The target is a 4Fe-4S ferredoxin-type domain-containing protein.

Target sequence: MKVKYAILEKQDLYRWVEYLKIKARLYAPKKKENLFVFGPVKNADEICLDYIPTILPPKKYYFPQKEKLLEFSIKPFKSEKAIKEFEEYILFGVHTCDIAGIQCLDVVFREYPEDPNYLNRKEKMTIIGIECFKYCDKYANCTSMGNNVPRGGYDLMMVDLGQNFIIHINSEKGERLVVELDYIKEAKPQDLAKLENFRNEKKKMFREELNAPLPEVYKAFSEYESFHSEVWNDVGRRCVACGNCTAVCPTCYCFDIVDELELTLNDGLRYRIWNYCQMDDFAKVATGEDFRKGRNSRQRHRYYRKFKYPVDKYNRYFCIGCGRCSRTCMADIILIETVDSIVDPANAQNYKGLIKNMPEVCQITQDTGACDDR

Starting minibinder sequence: MMTQQEFYNSLEYFLDQYQDTYEFLKDIYNNTDDDDKKKKIKRDMEESKEKIEILKYLKEEFF

A model of the two together, with the target as the first chain:
Amino acid sequence: MKVKYAILEKQDLYRWVEYLKIKARLYAPKKKENLFVFGPVKNADEICLDYIPTILPPKKYYFPQKEKLLEFSIKPFKSEKAIKEFEEYILFGVHTCDIAGIQCLDVVFREYPEDPNYLNRKEKMTIIGIECFKYCDKYANCTSMGNNVPRGGYDLMMVDLGQNFIIHINSEKGERLVVELDYIKEAKPQDLAKLENFRNEKKKMFREELNAPLPEVYKAFSEYESFHSEVWNDVGRRCVACGNCTAVCPTCYCFDIVDELELTLNDGLRYRIWNYCQMDDFAKVATGEDFRKGRNSRQRHRYYRKFKYPVDKYNRYFCIGCGRCSRTCMADIILIETVDSIVDPANAQNYKGLIKNMPEVCQITQDTGACDDR
Amino acid sequence: MMTQQEFYNSLEYFLDQYQDTYEFLKDIYNNTDDDDKKKKIKRDMEESKEKIEILKYLKEEFF
């Protein structure tokens, strides 16, 4: 008999976390000052399950910021994989929106030719999610993206019912982490009724954050007029090219390949290192255009990589709705407001986020040290 | 686009800017008697502090 739902009493969470840490490396959301981060934990007391999106997504655990790919020699010429073994790990307390981000990267790295390091890390991954009851903050658009609810892609999904957790068991890998523990009981019909009530009450806590449904957003981004919208000029003038929005994005996967020789000049390593989606060199090569509008074009490209291009290629939006880009923007460029202004051009005159609260900034590049001519 | 050094310089620049902003707002908060104005200043201080926390964490994680 396959158990689909289990119950964990909150006083037993400590025991379960200790059990999970024996089984694999465990990474969970924890508080860091007034914000949250994923990281290893000493015990359950450090875990924060009621959190707003972590500053960085859990991406670094399945797509490291810097990663060895190959070891090689020149004489004789040989190369081999640098990483031979991958460890089991658990991502604990992951929001459904960040799970959607993992699924986005899965599609990218399974594309031919497949990325073996990513796929090996994905094979070792166990996902224990937590379903949200309420909004994280004003920057999130997860409801509009359909990512505020479970949509698969996890081994276990926790729901906080108040006095206990109900756990949806969604894989054999997940089942093995709960079934042998005598303090984790099979859910009863009354527990399932509480879950249904949770979901009914949850509907009252969320609303669509974008003014238009996603098909209309996609249609708008497909229009020639939207590509040349004055919104991009306004966003480009405000953007200070800080790089934060790409650095924090769960679905940004751009990287550089770097070769490094040892002092012998015969042996070396090939690395992969994240880069930022708004690279001048990348944007210049990809578009073939070189106007004075670099920041306009780079910001436009960032949005098209979330709402247009991946829909064409993968039938999937790459914005997960987490709000990280807006929350970290040094120029207060808000994704929800920008998307709404693209979809309804009449709103460009009333785009309050682009005008209001703009910080005084210098150009990051300092390319001439001079402001614009009069 | 931005090199690793340019990203580092950006993090440093904005961290300094928001630290200065926070201290400036703190001084105004401490020297203001109007409760409504204090509330607005405190909100601005909290927003600046959040930016500082983000920038520090990004710097730690990337460098």

All structures and effects on binding described here are computational predictions, not measurements.

## Variant 1

M1I+K51L+E61W is predicted to bind worse than the starting sequence, which remains the working design. In that design, the binder's second helix forms two salt bridges that these edits remove: Lys51 to target Asp332 and Glu61 to target Lys60. Lys51 also hydrogen-bonds to the target backbone at Arg327 and Cys329, while Met1 only grazes target Asp280. The variant cannot be placed reliably, but losing these polar pairings is a plausible cost.

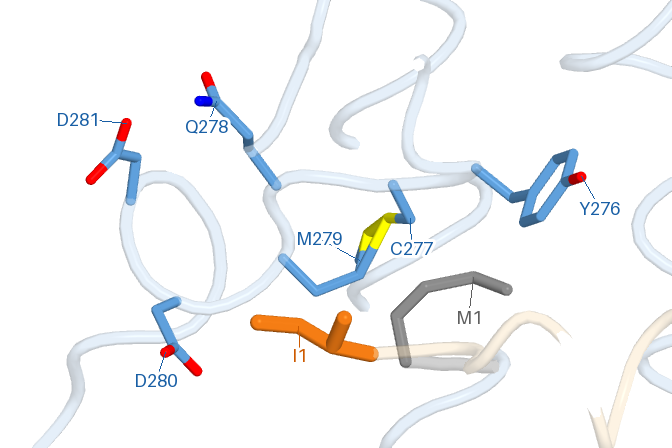
M1I near target Tyr276 to Asp281, with the old side chain in gray, the new one in orange and target residues in blue. Only one of the repeated predictions is pictured each time, with dashes for its possible hydrogen bonds; the text goes by what most predictions agree on, which may be fewer bonds.

## Variant 2

Predicted binding is reduced by E60R+E61M, and the edits are dropped. The binder's Glu60 and Glu61 pair with target Lys32 and Lys60, respectively. Arginine brings a positive charge toward the first lysine, and methionine offers no charge to the second. This mismatch may explain the result, although the variant's position on the target is uncertain.

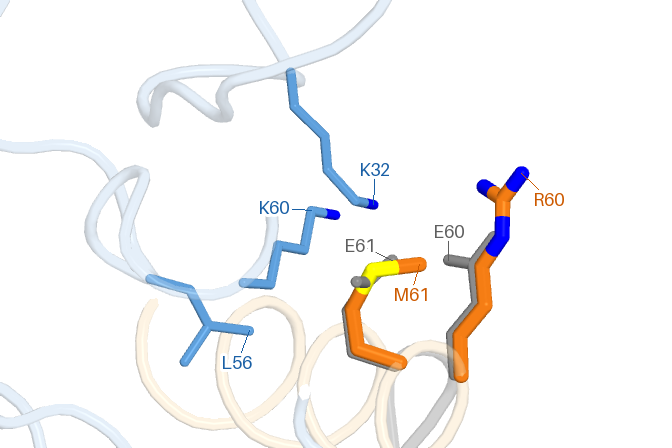
E60R and E61M with target Lys32, Leu56 and Lys60.

## Variant 3

K51F+E61K ranks far worse and is discarded. Again no dependable complex emerges. Phenylalanine cannot reproduce the polar bonds of binder Lys51, and lysine at position 61 would repel target Lys60. The charge reversal could explain why the loss exceeds that of variant 1, but neither edit is tested alone.

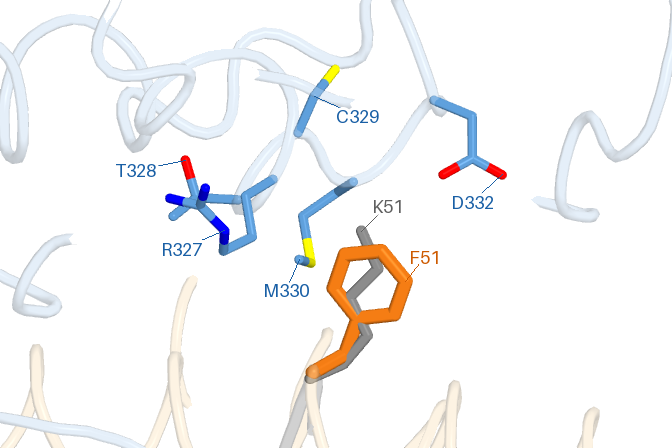
K51F beside target Arg327 to Met330 and Asp332, with the variant laid onto the earlier design's pose.

## Variant 4

F7Q+F62Y is predicted to be deleterious, so the working design stands. Phe7, in the binder's first helix, lies against target Gly243, Ala247 and Tyr276. Phe62, at the end of the second, meets target Leu56, Gln65, Ala247, Trp274 and Tyr276. The new arrangement is unresolved, but exchanging one ring for an amide and adding a hydroxyl to the other probably suits this largely nonpolar surface poorly.

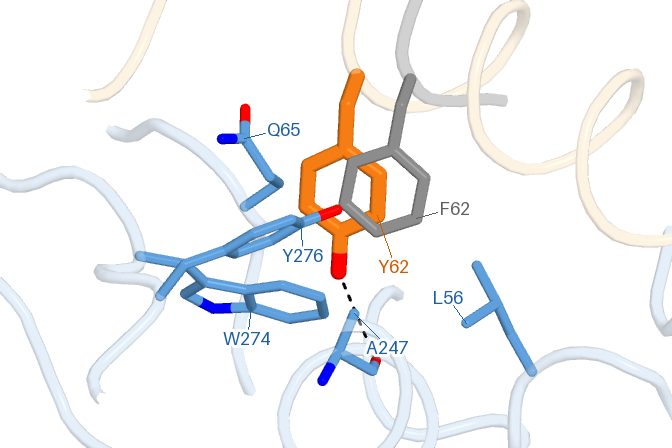
F62Y with target Leu56, Gln65, Ala247, Trp274 and Tyr276.

## Variant 5

With L11F+F14Y, predicted binding is sharply reduced, and neither edit is kept. Binder Leu11 only brushes target Asn244, whereas Phe14 rests on a hydrophobic patch of target Val240, Cys242 and Met330. Both edits add bulk to the first helix, and tyrosine adds polarity. Crowding or a buried hydroxyl could be responsible, though the modelled complex is too uncertain to tell.

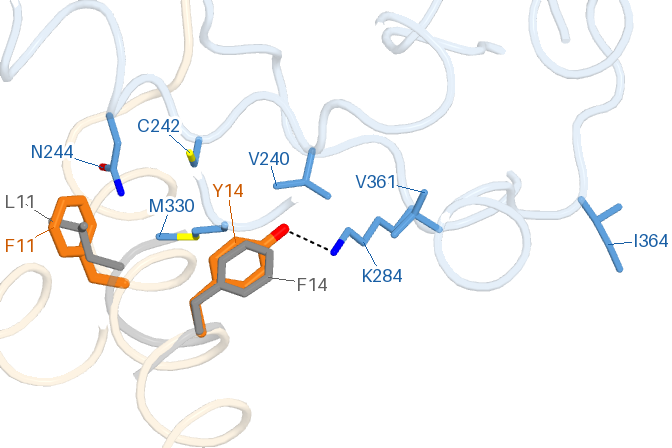
L11F and F14Y amid target residues including Val240, Cys242, Asn244 and Met330.

## Variant 6

T21L ranks better and becomes the working design. Neither threonine nor leucine at this first-helix position consistently touches the target, and binder Gln4 loses its hydrogen bond to target Tyr276, so the contacts do not explain the gain. Leucine favors helices more than threonine does and may help the binder hold its shape.

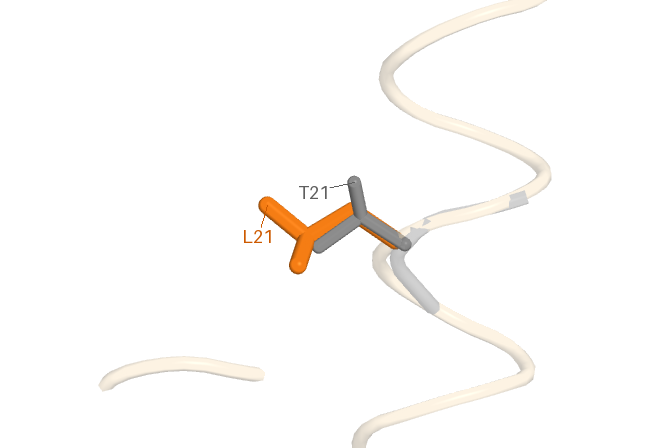
T21L, with no target residue close enough to be drawn.

## Variant 7

F14L+F62Y is predicted to bind worse than the new working design and is set aside. Binder Leu14 still reaches target Cys242 and Met330, but no longer Val240. Tyr62 gains a hydrogen bond to the backbone of target Ala247 while losing contact with Tyr276. Binder Tyr18 also gains a hydrogen bond, to the backbone of target Met330. The added bonds apparently fail to make up for the lost nonpolar contact.

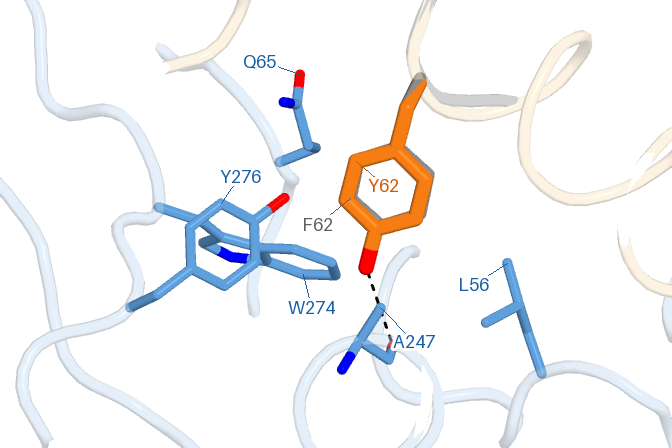
F62Y among target Leu56, Gln65, Ala247, Trp274 and Tyr276.

## Variant 8

Predicted binding is improved by F7Y+F62L, and both edits join the working design. Binder Tyr7 preserves the ring's contacts with target Gly243, Ala247 and Tyr276, extends them to Cys242 and Asn244, and hydrogen-bonds to Asn244. The smaller Leu62 keeps target Leu56, Gln65 and Trp274 but gives up Ala247 and Tyr276. Tyrosine seems well matched to a nonpolar site with an amide nearby, although the credit belongs to the pair of edits.

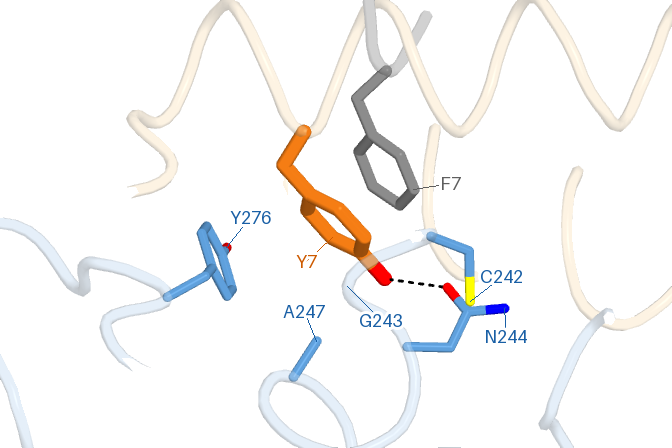
F7Y with target Cys242, Gly243, Asn244, Ala247 and Tyr276.

## Variant 9

E53D+L62M is predicted to be neutral and is not adopted. Shortening binder Glu53 relieves a close approach to the like-charged target Glu33, but sacrifices hydrogen bonds to Asn34, and Asp53 touches Leu35 instead. Binder Met62 recovers target Ala247 and Tyr276, and its backbone hydrogen-bonds to Gln65. The gains and losses may simply cancel.

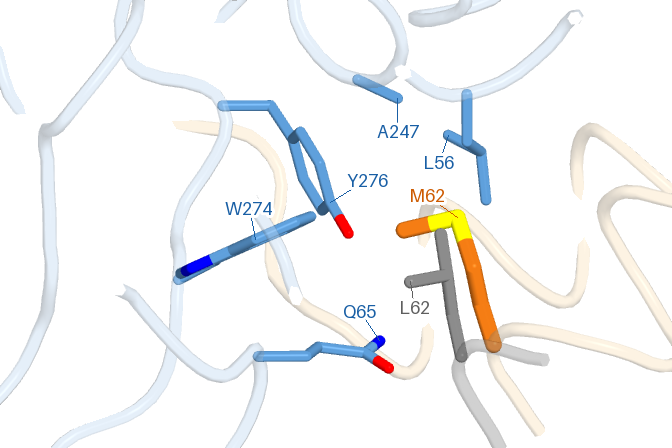
L62M with target Leu56, Gln65, Ala247, Trp274 and Tyr276.

## Variant 10

Y13F+F14L+I52M ranks worse, leaving the working design as it is. Binder position 13 touches target Phe282 with either ring, and position 52 has no persistent target contact before or after. The clearest change among the edited residues is at position 14, where leucine loses target Val240 and Phe282. Together with variant 7, this suggests that leucine is too small for the patch, though other edits accompany it both times.

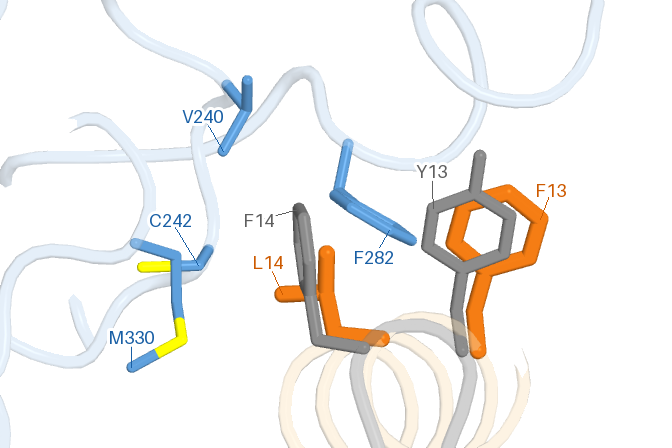
Y13F and F14L with target Val240, Cys242, Phe282 and Met330.

## Variant 11

M2F+Q4E+Y13F is predicted to be beneficial and is carried forward. In the binder's N-terminal loop, Met2 lies along target Gly243, Tyr276 and Met279, forming backbone hydrogen bonds with the last two. Phe2 moves to target strand residues Asp256, Val258 and Ile273, where the two branched side chains offer its ring a hydrophobic surface. Binder Thr3 takes over contact with Tyr276 and Met279 and hydrogen-bonds to the Tyr276 backbone.

Glu4 keeps Gln4's contacts with target Ile273 and Tyr276 but loses its hydrogen bond to Gln65, and Phe13 disengages from target Phe282. The rearranged N-terminus is a likely source of the gain, but no edit is isolated.

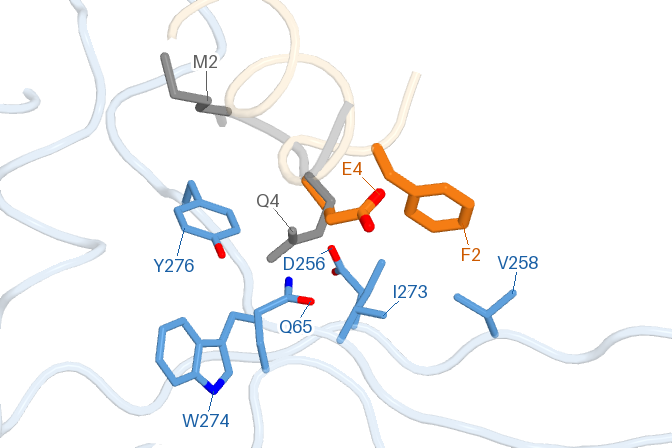
M2F and Q4E near target Asp256, Val258, Ile273 and Tyr276, with the old binder laid onto the new pose.

## Variant 12

E4L+Y57A is predicted to bind worse and is not retained. Tyr57, in the binder's second helix, spans target Lys32, Val37, Ile55 and Leu56 and hydrogen-bonds to Lys60. Alanine keeps only the Lys32 contact. Binder Leu4 stays against target Ile273 but trades Tyr276 for Gln65. The whole binder shifts, and Phe2 leaves its strand site. Removing the tyrosine plausibly costs an anchor, although E4L may contribute.

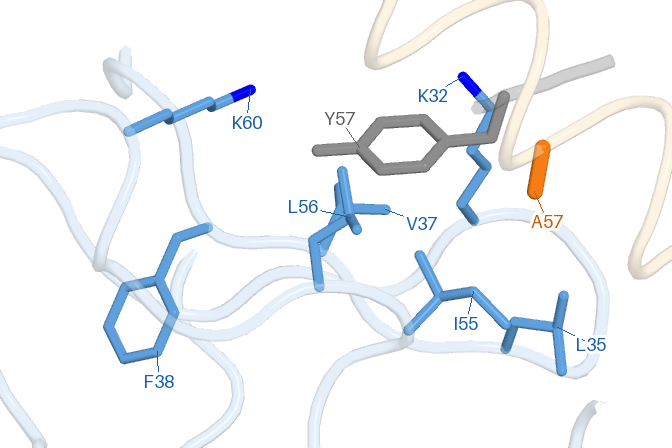
Y57A with target residues including Lys32, Val37, Ile55, Leu56 and Lys60.

## Variant 13

Q17V+F24E ranks better, and the working design takes up both edits. Neither original residue, both in the first helix, has a lasting target contact. Val17 makes only glancing contact with target Val361, and Glu24 stays clear of the target, while binder Thr3 loses a hydrogen bond to target Asn275. These small changes leave the improvement unexplained.

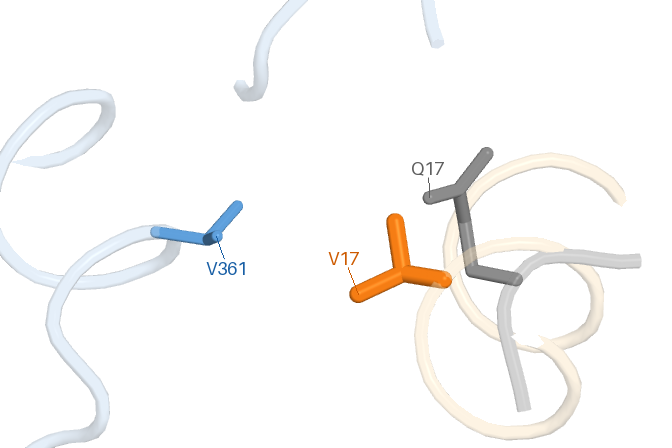
Q17V beside target Val361.

## Variant 14

Y7N greatly reduces predicted binding and is rejected. Binder Tyr7 contacts target Cys242, Gly243, Asn244, Ala247, Tyr276 and Met279, whereas asparagine holds on to none of them. The binder shifts and Phe2 loses its strand contacts, and new hydrogen bonds from binder Lys51 and Glu53 to the target backbone do not compensate. This single edit shows how much the prediction depends on position 7. Consistent with the glutamine in variant 4, an amide appears unable to replace the ring.

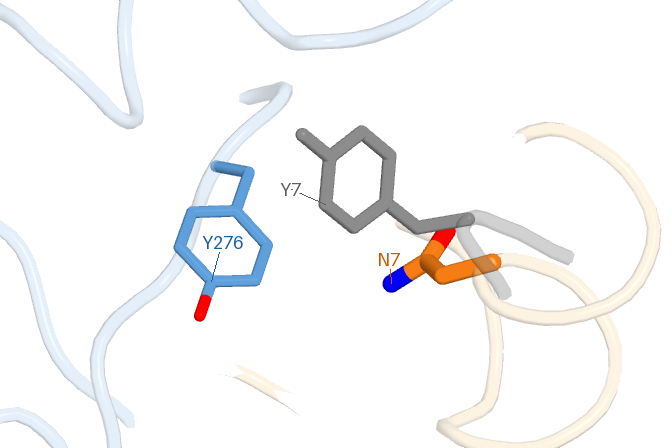
Y7N near target Tyr276, with the old binder laid onto the new pose.

## What the target favors

The best design is variant 13, which carries M2F+Q4E+F7Y+Y13F+Q17V+T21L+F24E+F62L. It ranks far better than the start and has a confidently predicted interface.

Final sequence: MFTEQEYYNSLEFFLDVYQDLYEELKDIYNNTDDDDKKKKIKRDMEESKEKIEILKYLKEELF

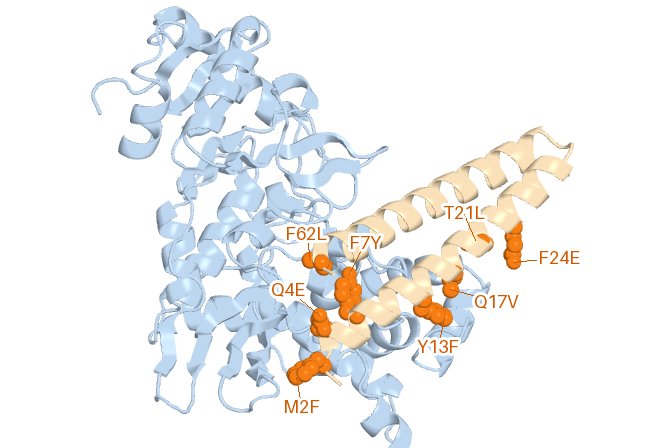
The final complex, with the target in pale blue, the binder in pale orange and side chains that differ from the start as orange spheres.

The predictions favor aromatic anchors on both binder helices. The best supported is position 7, where tyrosine covers the target surface around Gly243, Ala247 and Tyr276 and hydrogen-bonds to Asn244. Variants with several edits also point to phenylalanine at 14, against target Val240, Cys242 and Met330, and to tyrosine at 57, against target Val37, Ile55 and Leu56. Phenylalanine at 2 extends the interface to target Val258 and Ile273.

Position 62 accommodates leucine, methionine or phenylalanine beside target Leu56 and Trp274. Binder Ile54, Leu55 and Leu58 add hydrophobic contact but are untested. Among the charges, the predictions favor keeping binder Lys51 opposite target Asp332 and binder Glu61 opposite target Lys60. Leucine at 21 helps without any steady target contact.

The clearest thing to avoid is a small polar residue at binder position 7. Less certainly, the predictions disfavor leucine or tyrosine at 14, alanine at 57, tyrosine at 62, removal of the salt bridges at 51 and 61, and positive charge at 60 or 61, which face the target's lysines.